Client: The target is a bacterial HTH arsR-type domain-containing protein.

Target sequence: MDALAIFKALSNPTRLQIMEWLKYPSRFFDENSYTQQGLGFGVGICVGDIQRRSGLAQSVISAYLQAMKEAGLLESERIGKGTYYRRNEAVIDEFRKFISDDL

Starting nanobody, numbered sequentially: EVQLVESGGGLVQAGGSLGLSCSASGLTVSKYVNGWYRQAPGKQREFVARIYPDGVTDYADTVKGRFTISRDNAKNTVYLQMNSLKPEDTAVYYCSSYKGGGRDYWGQGTLVTVSS

The predicted pose of the binder on its target:
Amino acid sequence: MDALAIFKALSNPTRLQIMEWLKYPSRFFDENSYTQQGLGFGVGICVGDIQRRSGLAQSVISAYLQAMKEAGLLESERIGKGTYYRRNEAVIDEFRKFISDDL
Amino acid sequence: EVQLVESGGGLVQAGGSLGLSCSASGLTVSKYVNGWYRQAPGKQREFVARIYPDGVTDYADTVKGRFTISRDNAKNTVYLQMNSLKPEDTAVYYCSSYKGGGRDYWGQGTLVTVSS
């Protein structure tokens, strides 16, 4: 866990919103297309759905998701033609403990 | 080996109540995101309810106020209490579990039939 990288990745309002969306995805995304493919939200949320929710250009969202993944906050998985992003709960738990114990 | 087994399905009159159980083995329900889904005949599977490890819950709009998801960590079991049942709630109900970075696990389903 690299705390400085995490702080840098979260120093943006859209990247903070993405963390909330991925924590409680049924509040922000329609699960129907996922269940039709035999998937649940456990695989994460596809880049297209994140982009549509954000209202930003796909290149901007792709760069944000990659930066958050490089910081260790997100994991990604390619399934079929789609790329799905989800929270890395182990890293987020370490970061929570860092905040509690060292700051 | 992870196994999820639903039980409690059956025939119930409209306006009635029914409780479903999902017994888990091979995982600890309190560390997983647990959910209920349903599939009516000829329809697509849809989300019903979810409970997160921190205890936060989410519900589909069609069941809010009528259904309650809960869990019993000592019994390693997830529940769905269904009240004020309608014929539209007739479906096979499936429980699911996932932990971030892992695959989703699914039960075999339990049939709920709501007669008018």

Consultant: All structures and binding outcomes here are computed predictions, not measurements.

Client: What does D to Y at position 104, in the binder's CDR3, do?

Consultant: It is expected to hurt binding. D104 rests against target G40 and hydrogen-bonds to the backbone of G42, while the tyrosine design has no reliable placement on the target. The ring may be too bulky here. The starting nanobody remains the best design so far.

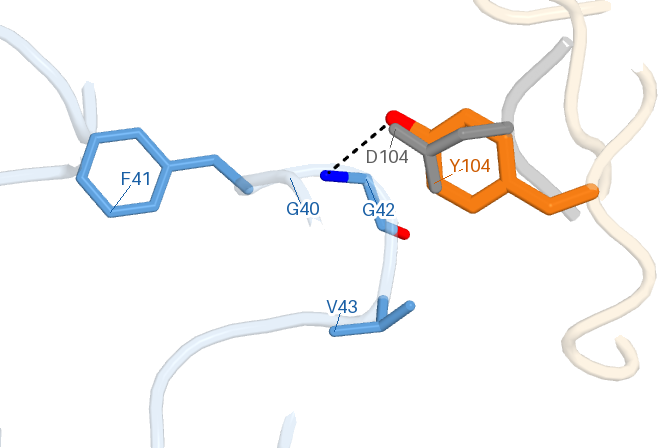
D to Y at position 104 near target G40 to V43, with the old side chain gray, the new one orange and target residues blue. The close-ups each come from a single predicted structure, whose polar contacts are dashed; the text counts only contacts that most of the models share.

Client: And G to T at position 100, in the same loop?

Consultant: This is predicted to improve binding and is carried forward. G100 has no consistent partner, whereas threonine grazes target G42, R86, R87 and E89. Binder G101 gains a backbone-to-backbone hydrogen bond with target G42, and binder D54 a salt bridge with target K23, although framework contacts with target T35 and Q36 disappear. Replacing flexible glycine may steady the loop.

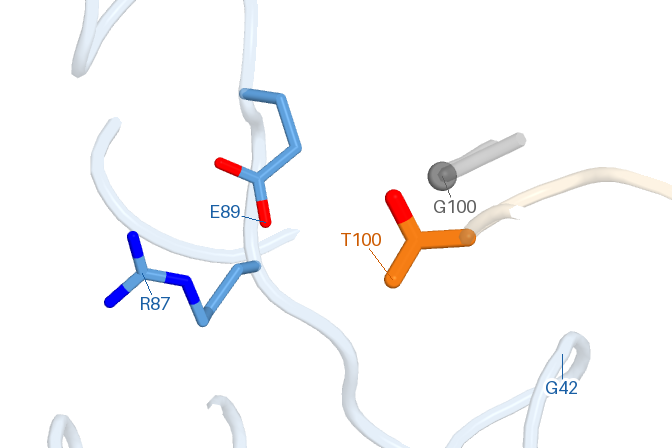
G to T at position 100, beside target G42, R87 and E89.

Client: How does Y to N at position 52, in CDR2, fare?

Consultant: It is expected to hurt binding badly, so tyrosine stays. Y52 lies against target Y24 and hydrogen-bonds to S26. With asparagine, no convincing complex emerges, which suggests that a short polar group cannot replace the ring's surface and reach.

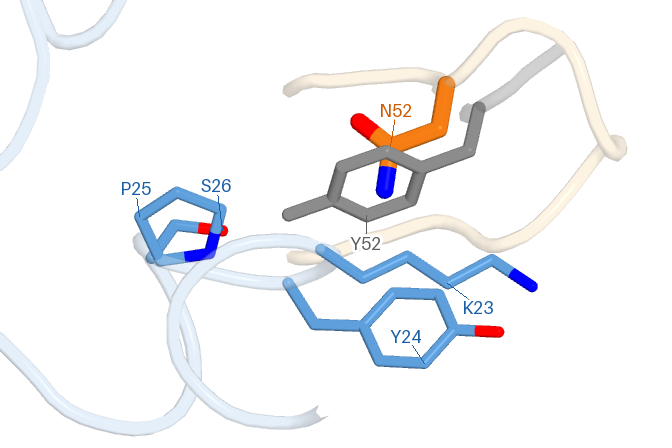
Y to N at position 52, with target K23 to S26.

Client: What about R to T at position 50 together with Y to S at position 52?

Consultant: The pair is predicted to impair binding severely and is dropped. Binder R50 forms a salt bridge with target E31 and, like Y52, a hydrogen bond with target S26. Shortening both CDR2 side chains leaves the binding arrangement uncertain, and their shares of the loss cannot be separated.

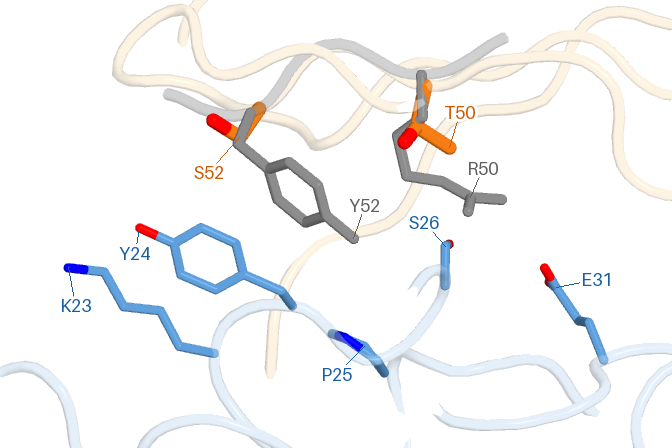
R to T at position 50 and Y to S at position 52, with target K23 to S26 and E31.

Client: What happens with G to Y at position 101, in CDR3?

Consultant: That is expected to hurt greatly. G101 bonds to target G42 backbone to backbone, and the tyrosine design finds no dependable fit. A large ring may be hard to accommodate where the chains come so close. Glycine stays.

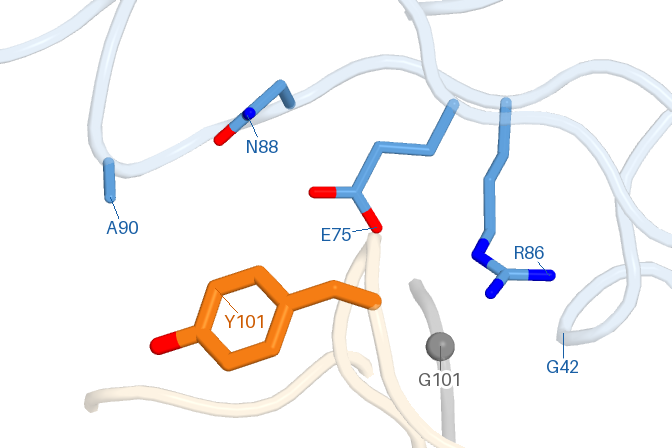
G to Y at position 101, near target G42, E75 and R86.

Client: And D to S at position 54, in CDR2?

Consultant: Serine is predicted to impair binding and is not kept. D54 makes a salt bridge with target K23 and a hydrogen bond with Y24. The new design cannot be placed with confidence, plausibly because neutral serine offers the lysine no opposite charge.

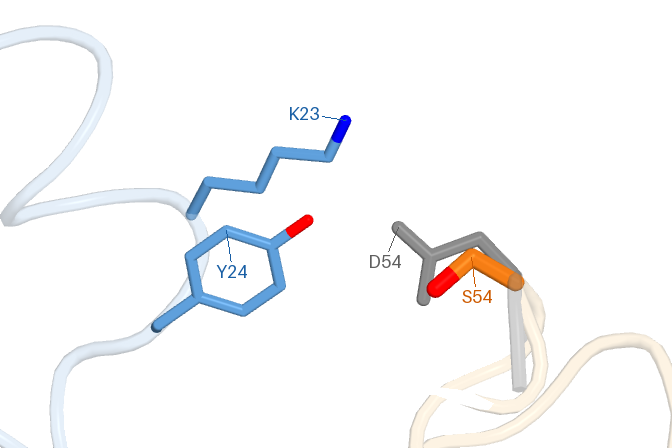
D to S at position 54, overlaid on the earlier design's pose beside target K23 and Y24.

Client: What about D to F at position 54?

Consultant: It is expected to hurt severely, so aspartate remains. Phenylalanine can supply neither the salt bridge to target K23 nor the hydrogen bond to Y24, and its bulk may add to the cost. No trustworthy arrangement is available to confirm that.

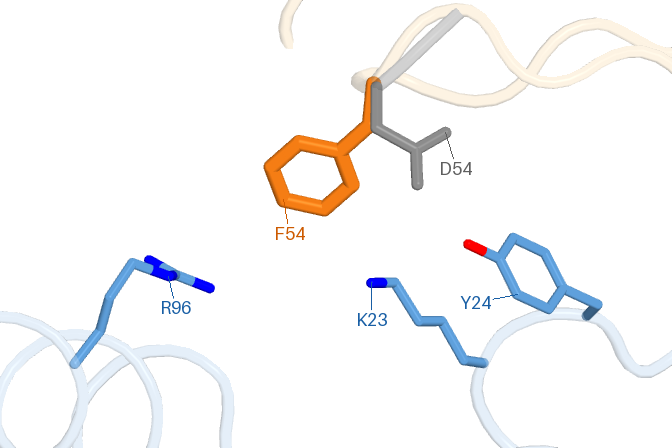
D to F at position 54, overlaid on the earlier design's pose near target K23, Y24 and R96.

Client: How does Y to V at position 52 compare with the best design so far?

Consultant: Valine is predicted to impair binding greatly and is discarded. Its contacts are unresolved, but it probably lacks the reach to cover target Y24 as tyrosine does, and its side chain cannot hydrogen-bond to S26.

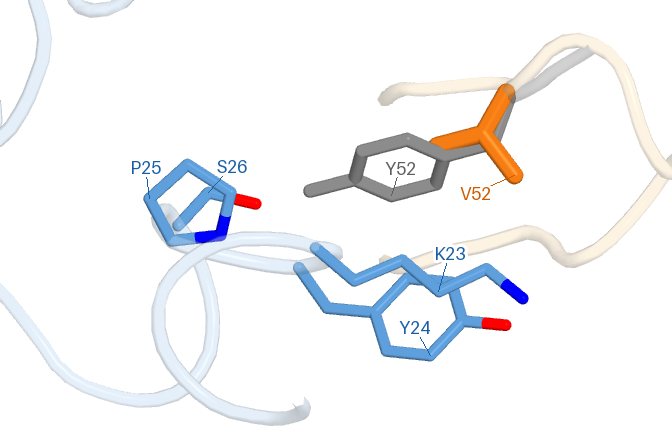
Y to V at position 52, overlaid on the earlier design's pose with target K23 to S26.

Client: What comes of G to S at position 102 plus D to S at position 104?

Consultant: Together these CDR3 substitutions are expected to help, and both join T100 in the best design so far. S102 only brushes target G42 and V43, as glycine does, while S104 touches target G40 more lightly than aspartate. The contacts do not explain the gain, and neither substitution can be credited alone.

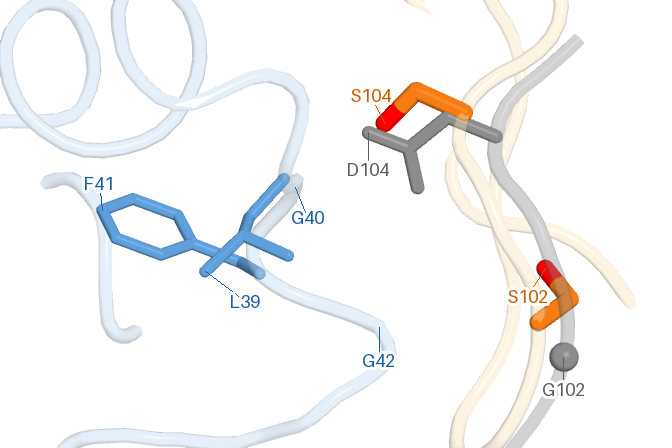
G to S at position 102 and D to S at position 104, beside target L39 to G42.

Client: And T to I at position 57, in CDR2?

Consultant: Predicted binding is essentially unchanged, so threonine stays. Either residue only skims target R27, which may be why trading a hydroxyl for more hydrocarbon matters little.

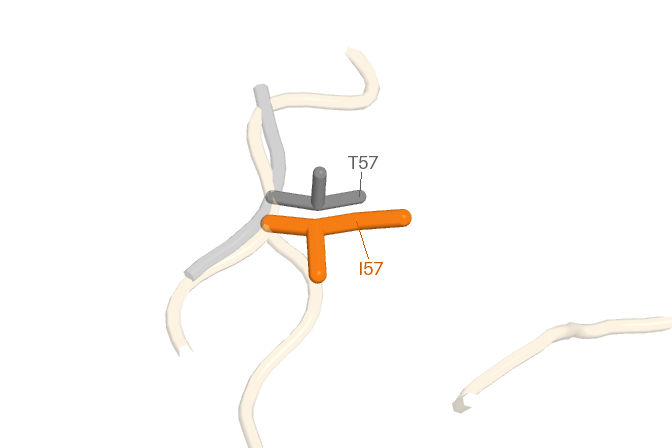
T to I at position 57, with no target residue close enough to be drawn.

Client: What does Y to I at position 52 do?

Consultant: It is expected to hurt badly and is set aside. Tyrosine's contacts with target Y24 and S26 give way to a poorly defined complex. Hydrophobicity alone seems insufficient, since isoleucine has neither a flat ring nor a hydroxyl.

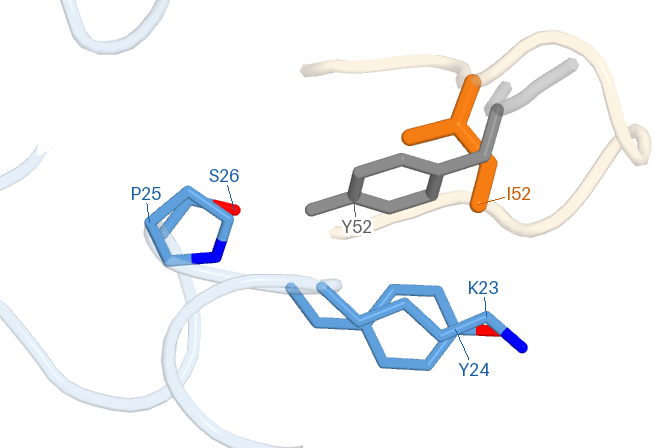
Y to I at position 52, facing target K23 to S26.

Client: How about V to S at position 33, in CDR1?

Consultant: This is predicted to improve binding greatly and enters the best design so far. Neither residue touches the target consistently. In the binder's framework, however, Y37 regains packing against target T35, and F47 settles against target S26 and E31. The effect looks indirect: a smaller, polar side chain may let the neighboring surface seat better.

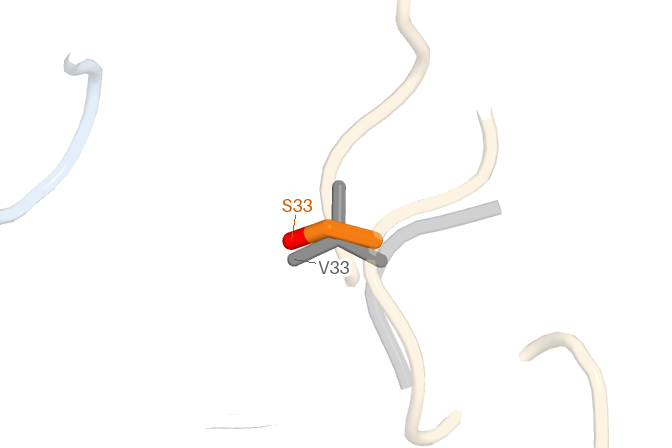
V to S at position 33, with no target residue near enough to show.

Client: And D to V at position 54?

Consultant: Valine is expected to hurt binding and is not adopted. It preserves the packing that aspartate now makes against target Y24, but loses the hydrogen bond to it and the salt bridge with K23. Those polar interactions appear to be what matters.

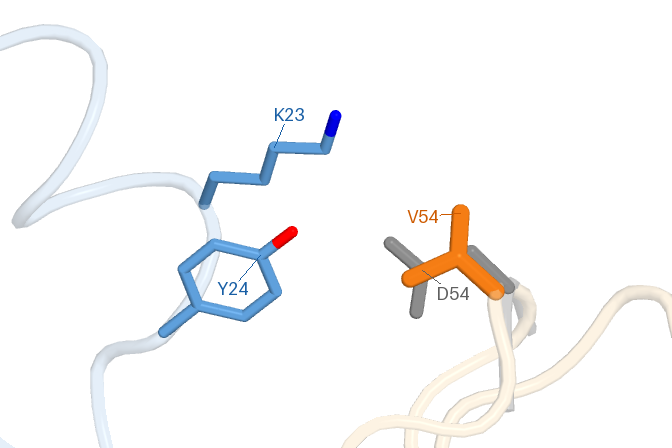
D to V at position 54, next to target K23 and Y24.

Client: What about Y to D at position 98 with G to Q at position 101, both in CDR3?

Consultant: This design is predicted to impair binding severely, so neither is kept. Y98 covers target F41 and G42, whereas aspartate brings a negative charge close to target E31. Q101 keeps the backbone bond to target G42, adding a hydrogen bond to E75 and packing against R86. Elsewhere, binder D54 and T100 lose packing against target Y24 and E89, respectively. Repulsion and the missing ring are plausible causes, but neither substitution is seen alone.

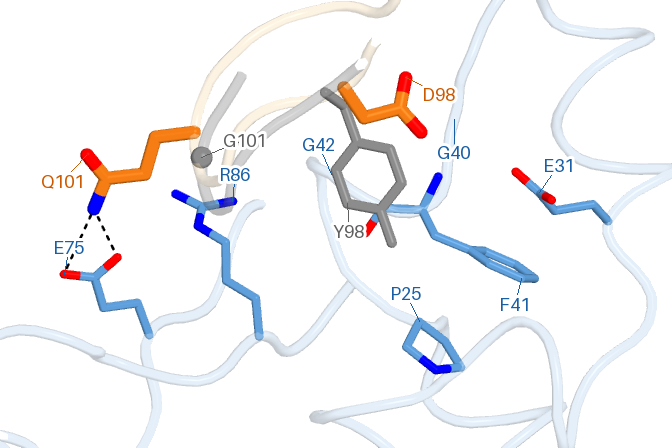
Y to D at position 98 and G to Q at position 101, among target E31, F41, G42, E75 and R86.

Client: How does Y to F at position 52 turn out?

Consultant: It is expected to hurt, and tyrosine is retained. Both rings lie against target Y24 and P25, but phenylalanine lacks the hydroxyl that bonds to the S26 backbone. Binder R50 also loses its hold on target S26, and binder F47 its packing against target E31. A new hydrogen bond from binder D58 to target S26 apparently does not compensate.

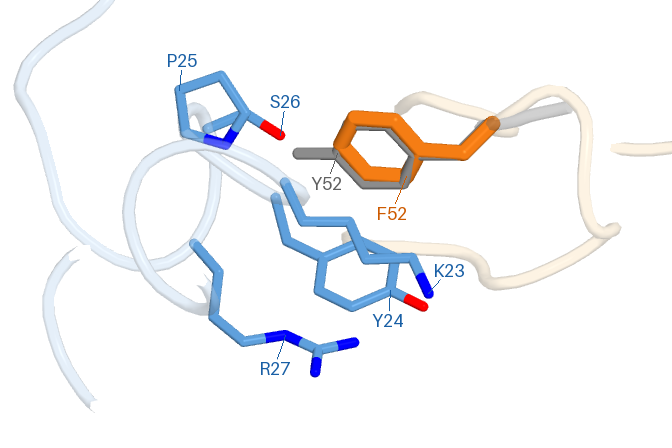
Y to F at position 52, alongside target K23 to R27.

Client: And T to N at position 100?

Consultant: Binding is expected to stay about level, so T100 remains. Threonine by now sits against target R86 and E89. Asparagine keeps the R86 contact and hydrogen-bonds to E89 and the R87 backbone, while binder Y37 loses its packing against target T35. The gains and losses may cancel.

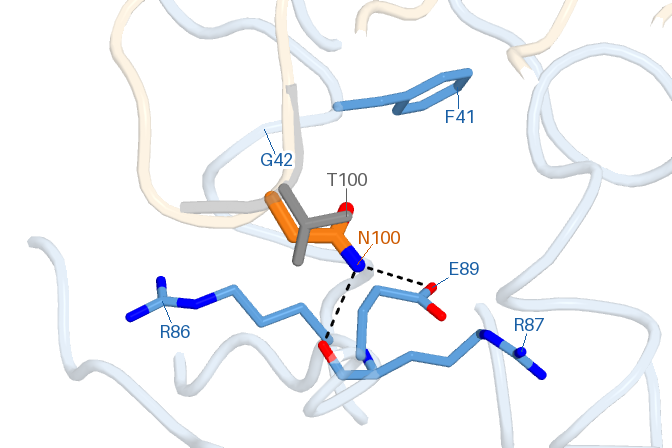
T to N at position 100, near target R86, R87 and E89.

Client: What does K to R at position 99, in CDR3, change?

Consultant: It makes no appreciable difference to predicted binding, and lysine stays. Both residues are positively charged and make only glancing contact with target G42, so arginine seems to find nothing extra to engage.

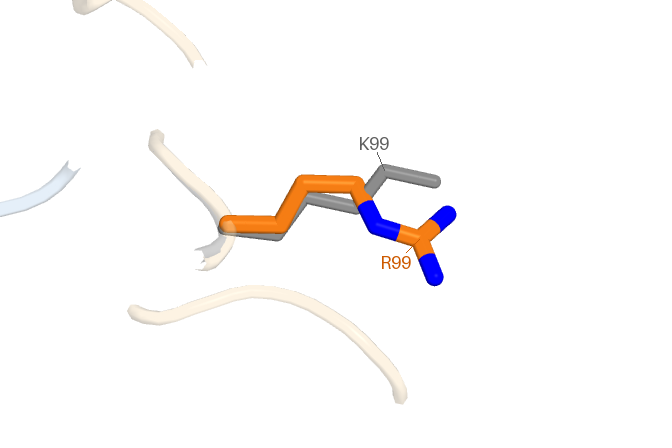
K to R at position 99, with no target residue within drawing range.

Client: What about Y to W at position 52?

Consultant: Tryptophan is predicted to impair binding greatly and is rejected. It still meets target Y24 and P25 but loses the bond to the S26 backbone. Binder Y37 stops packing against target T35, as does binder F47 against target S26 and E31, though binder R45 gains a backbone hydrogen bond to target N32. The larger ring may shift the framework out of position.

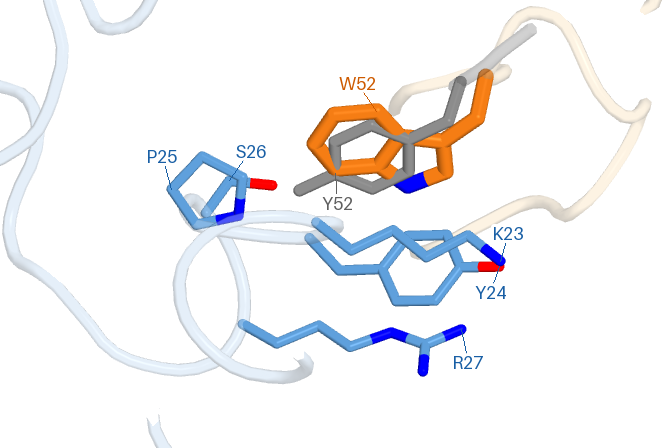
Y to W at position 52, with target K23 to R27.

Client: And D to M at position 54?

Consultant: That is expected to hurt binding, so D54 stays. Methionine makes no lasting target contact, giving up the salt bridge with K23 and both the hydrogen bond and packing with Y24. This again suggests a need for a short acidic side chain.

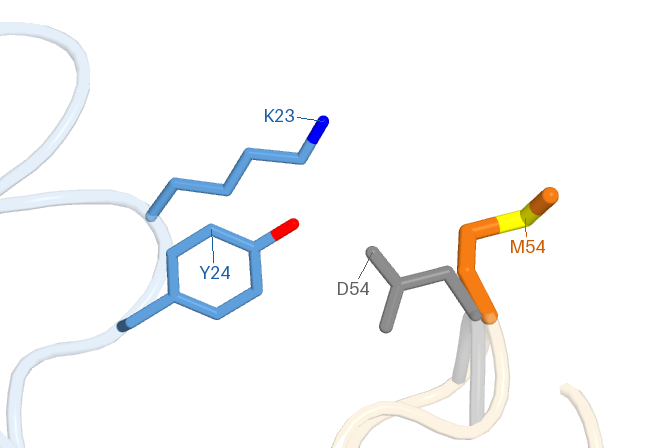
D to M at position 54, beside target K23 and Y24.

Client: Which design is best overall?

Consultant: It combines V to S at position 33, G to T at position 100, G to S at position 102 and D to S at position 104. Together they are predicted to improve binding greatly over the start, with a confidently modelled interface.

Its sequence: EVQLVESGGGLVQAGGSLGLSCSASGLTVSKYSNGWYRQAPGKQREFVARIYPDGVTDYADTVKGRFTISRDNAKNTVYLQMNSLKPEDTAVYYCSSYKTGSRSYWGQGTLVTVSS

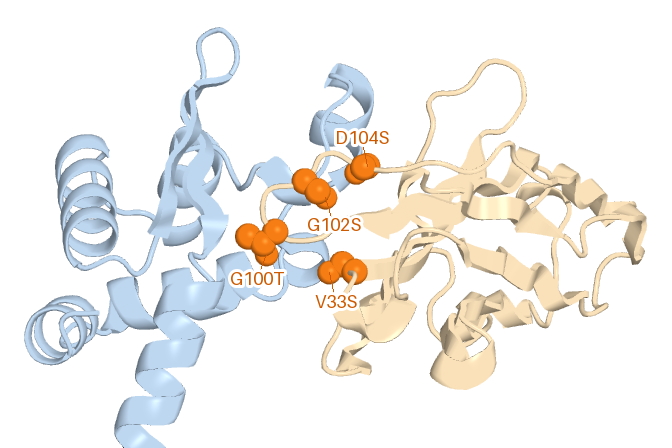
The whole final complex, with the target pale blue, the binder pale orange and side chains that differ from the start as orange spheres.

Client: So what does this target want from a binder?

Consultant: The predictions favor a CDR2 closely matched to target K23 through R27. Binder position 52 wants tyrosine, with its ring against target Y24 and P25 and its hydroxyl bonded to the S26 backbone. Position 54 wants aspartate, facing target K23 and Y24. Binder R50 and D58 add salt bridges to target E31 and R27, and framework aromatics Y37 and F47 pack around target E31, although none of these is varied alone.

In CDR3, the favored pattern is Y98 against target F41 and G42, threonine or asparagine at binder position 100 beside target R86 and E89, and binder G101 bonded to the target's G42 backbone. Serine is favored at binder position 33, apparently indirectly, and at 102 and 104 as a pair.

The predictions argue against smaller, larger or hydroxyl-free replacements for binder Y52, neutral residues at 54, tyrosine at 101 or 104, and probably a negative charge at 98, close to target E31.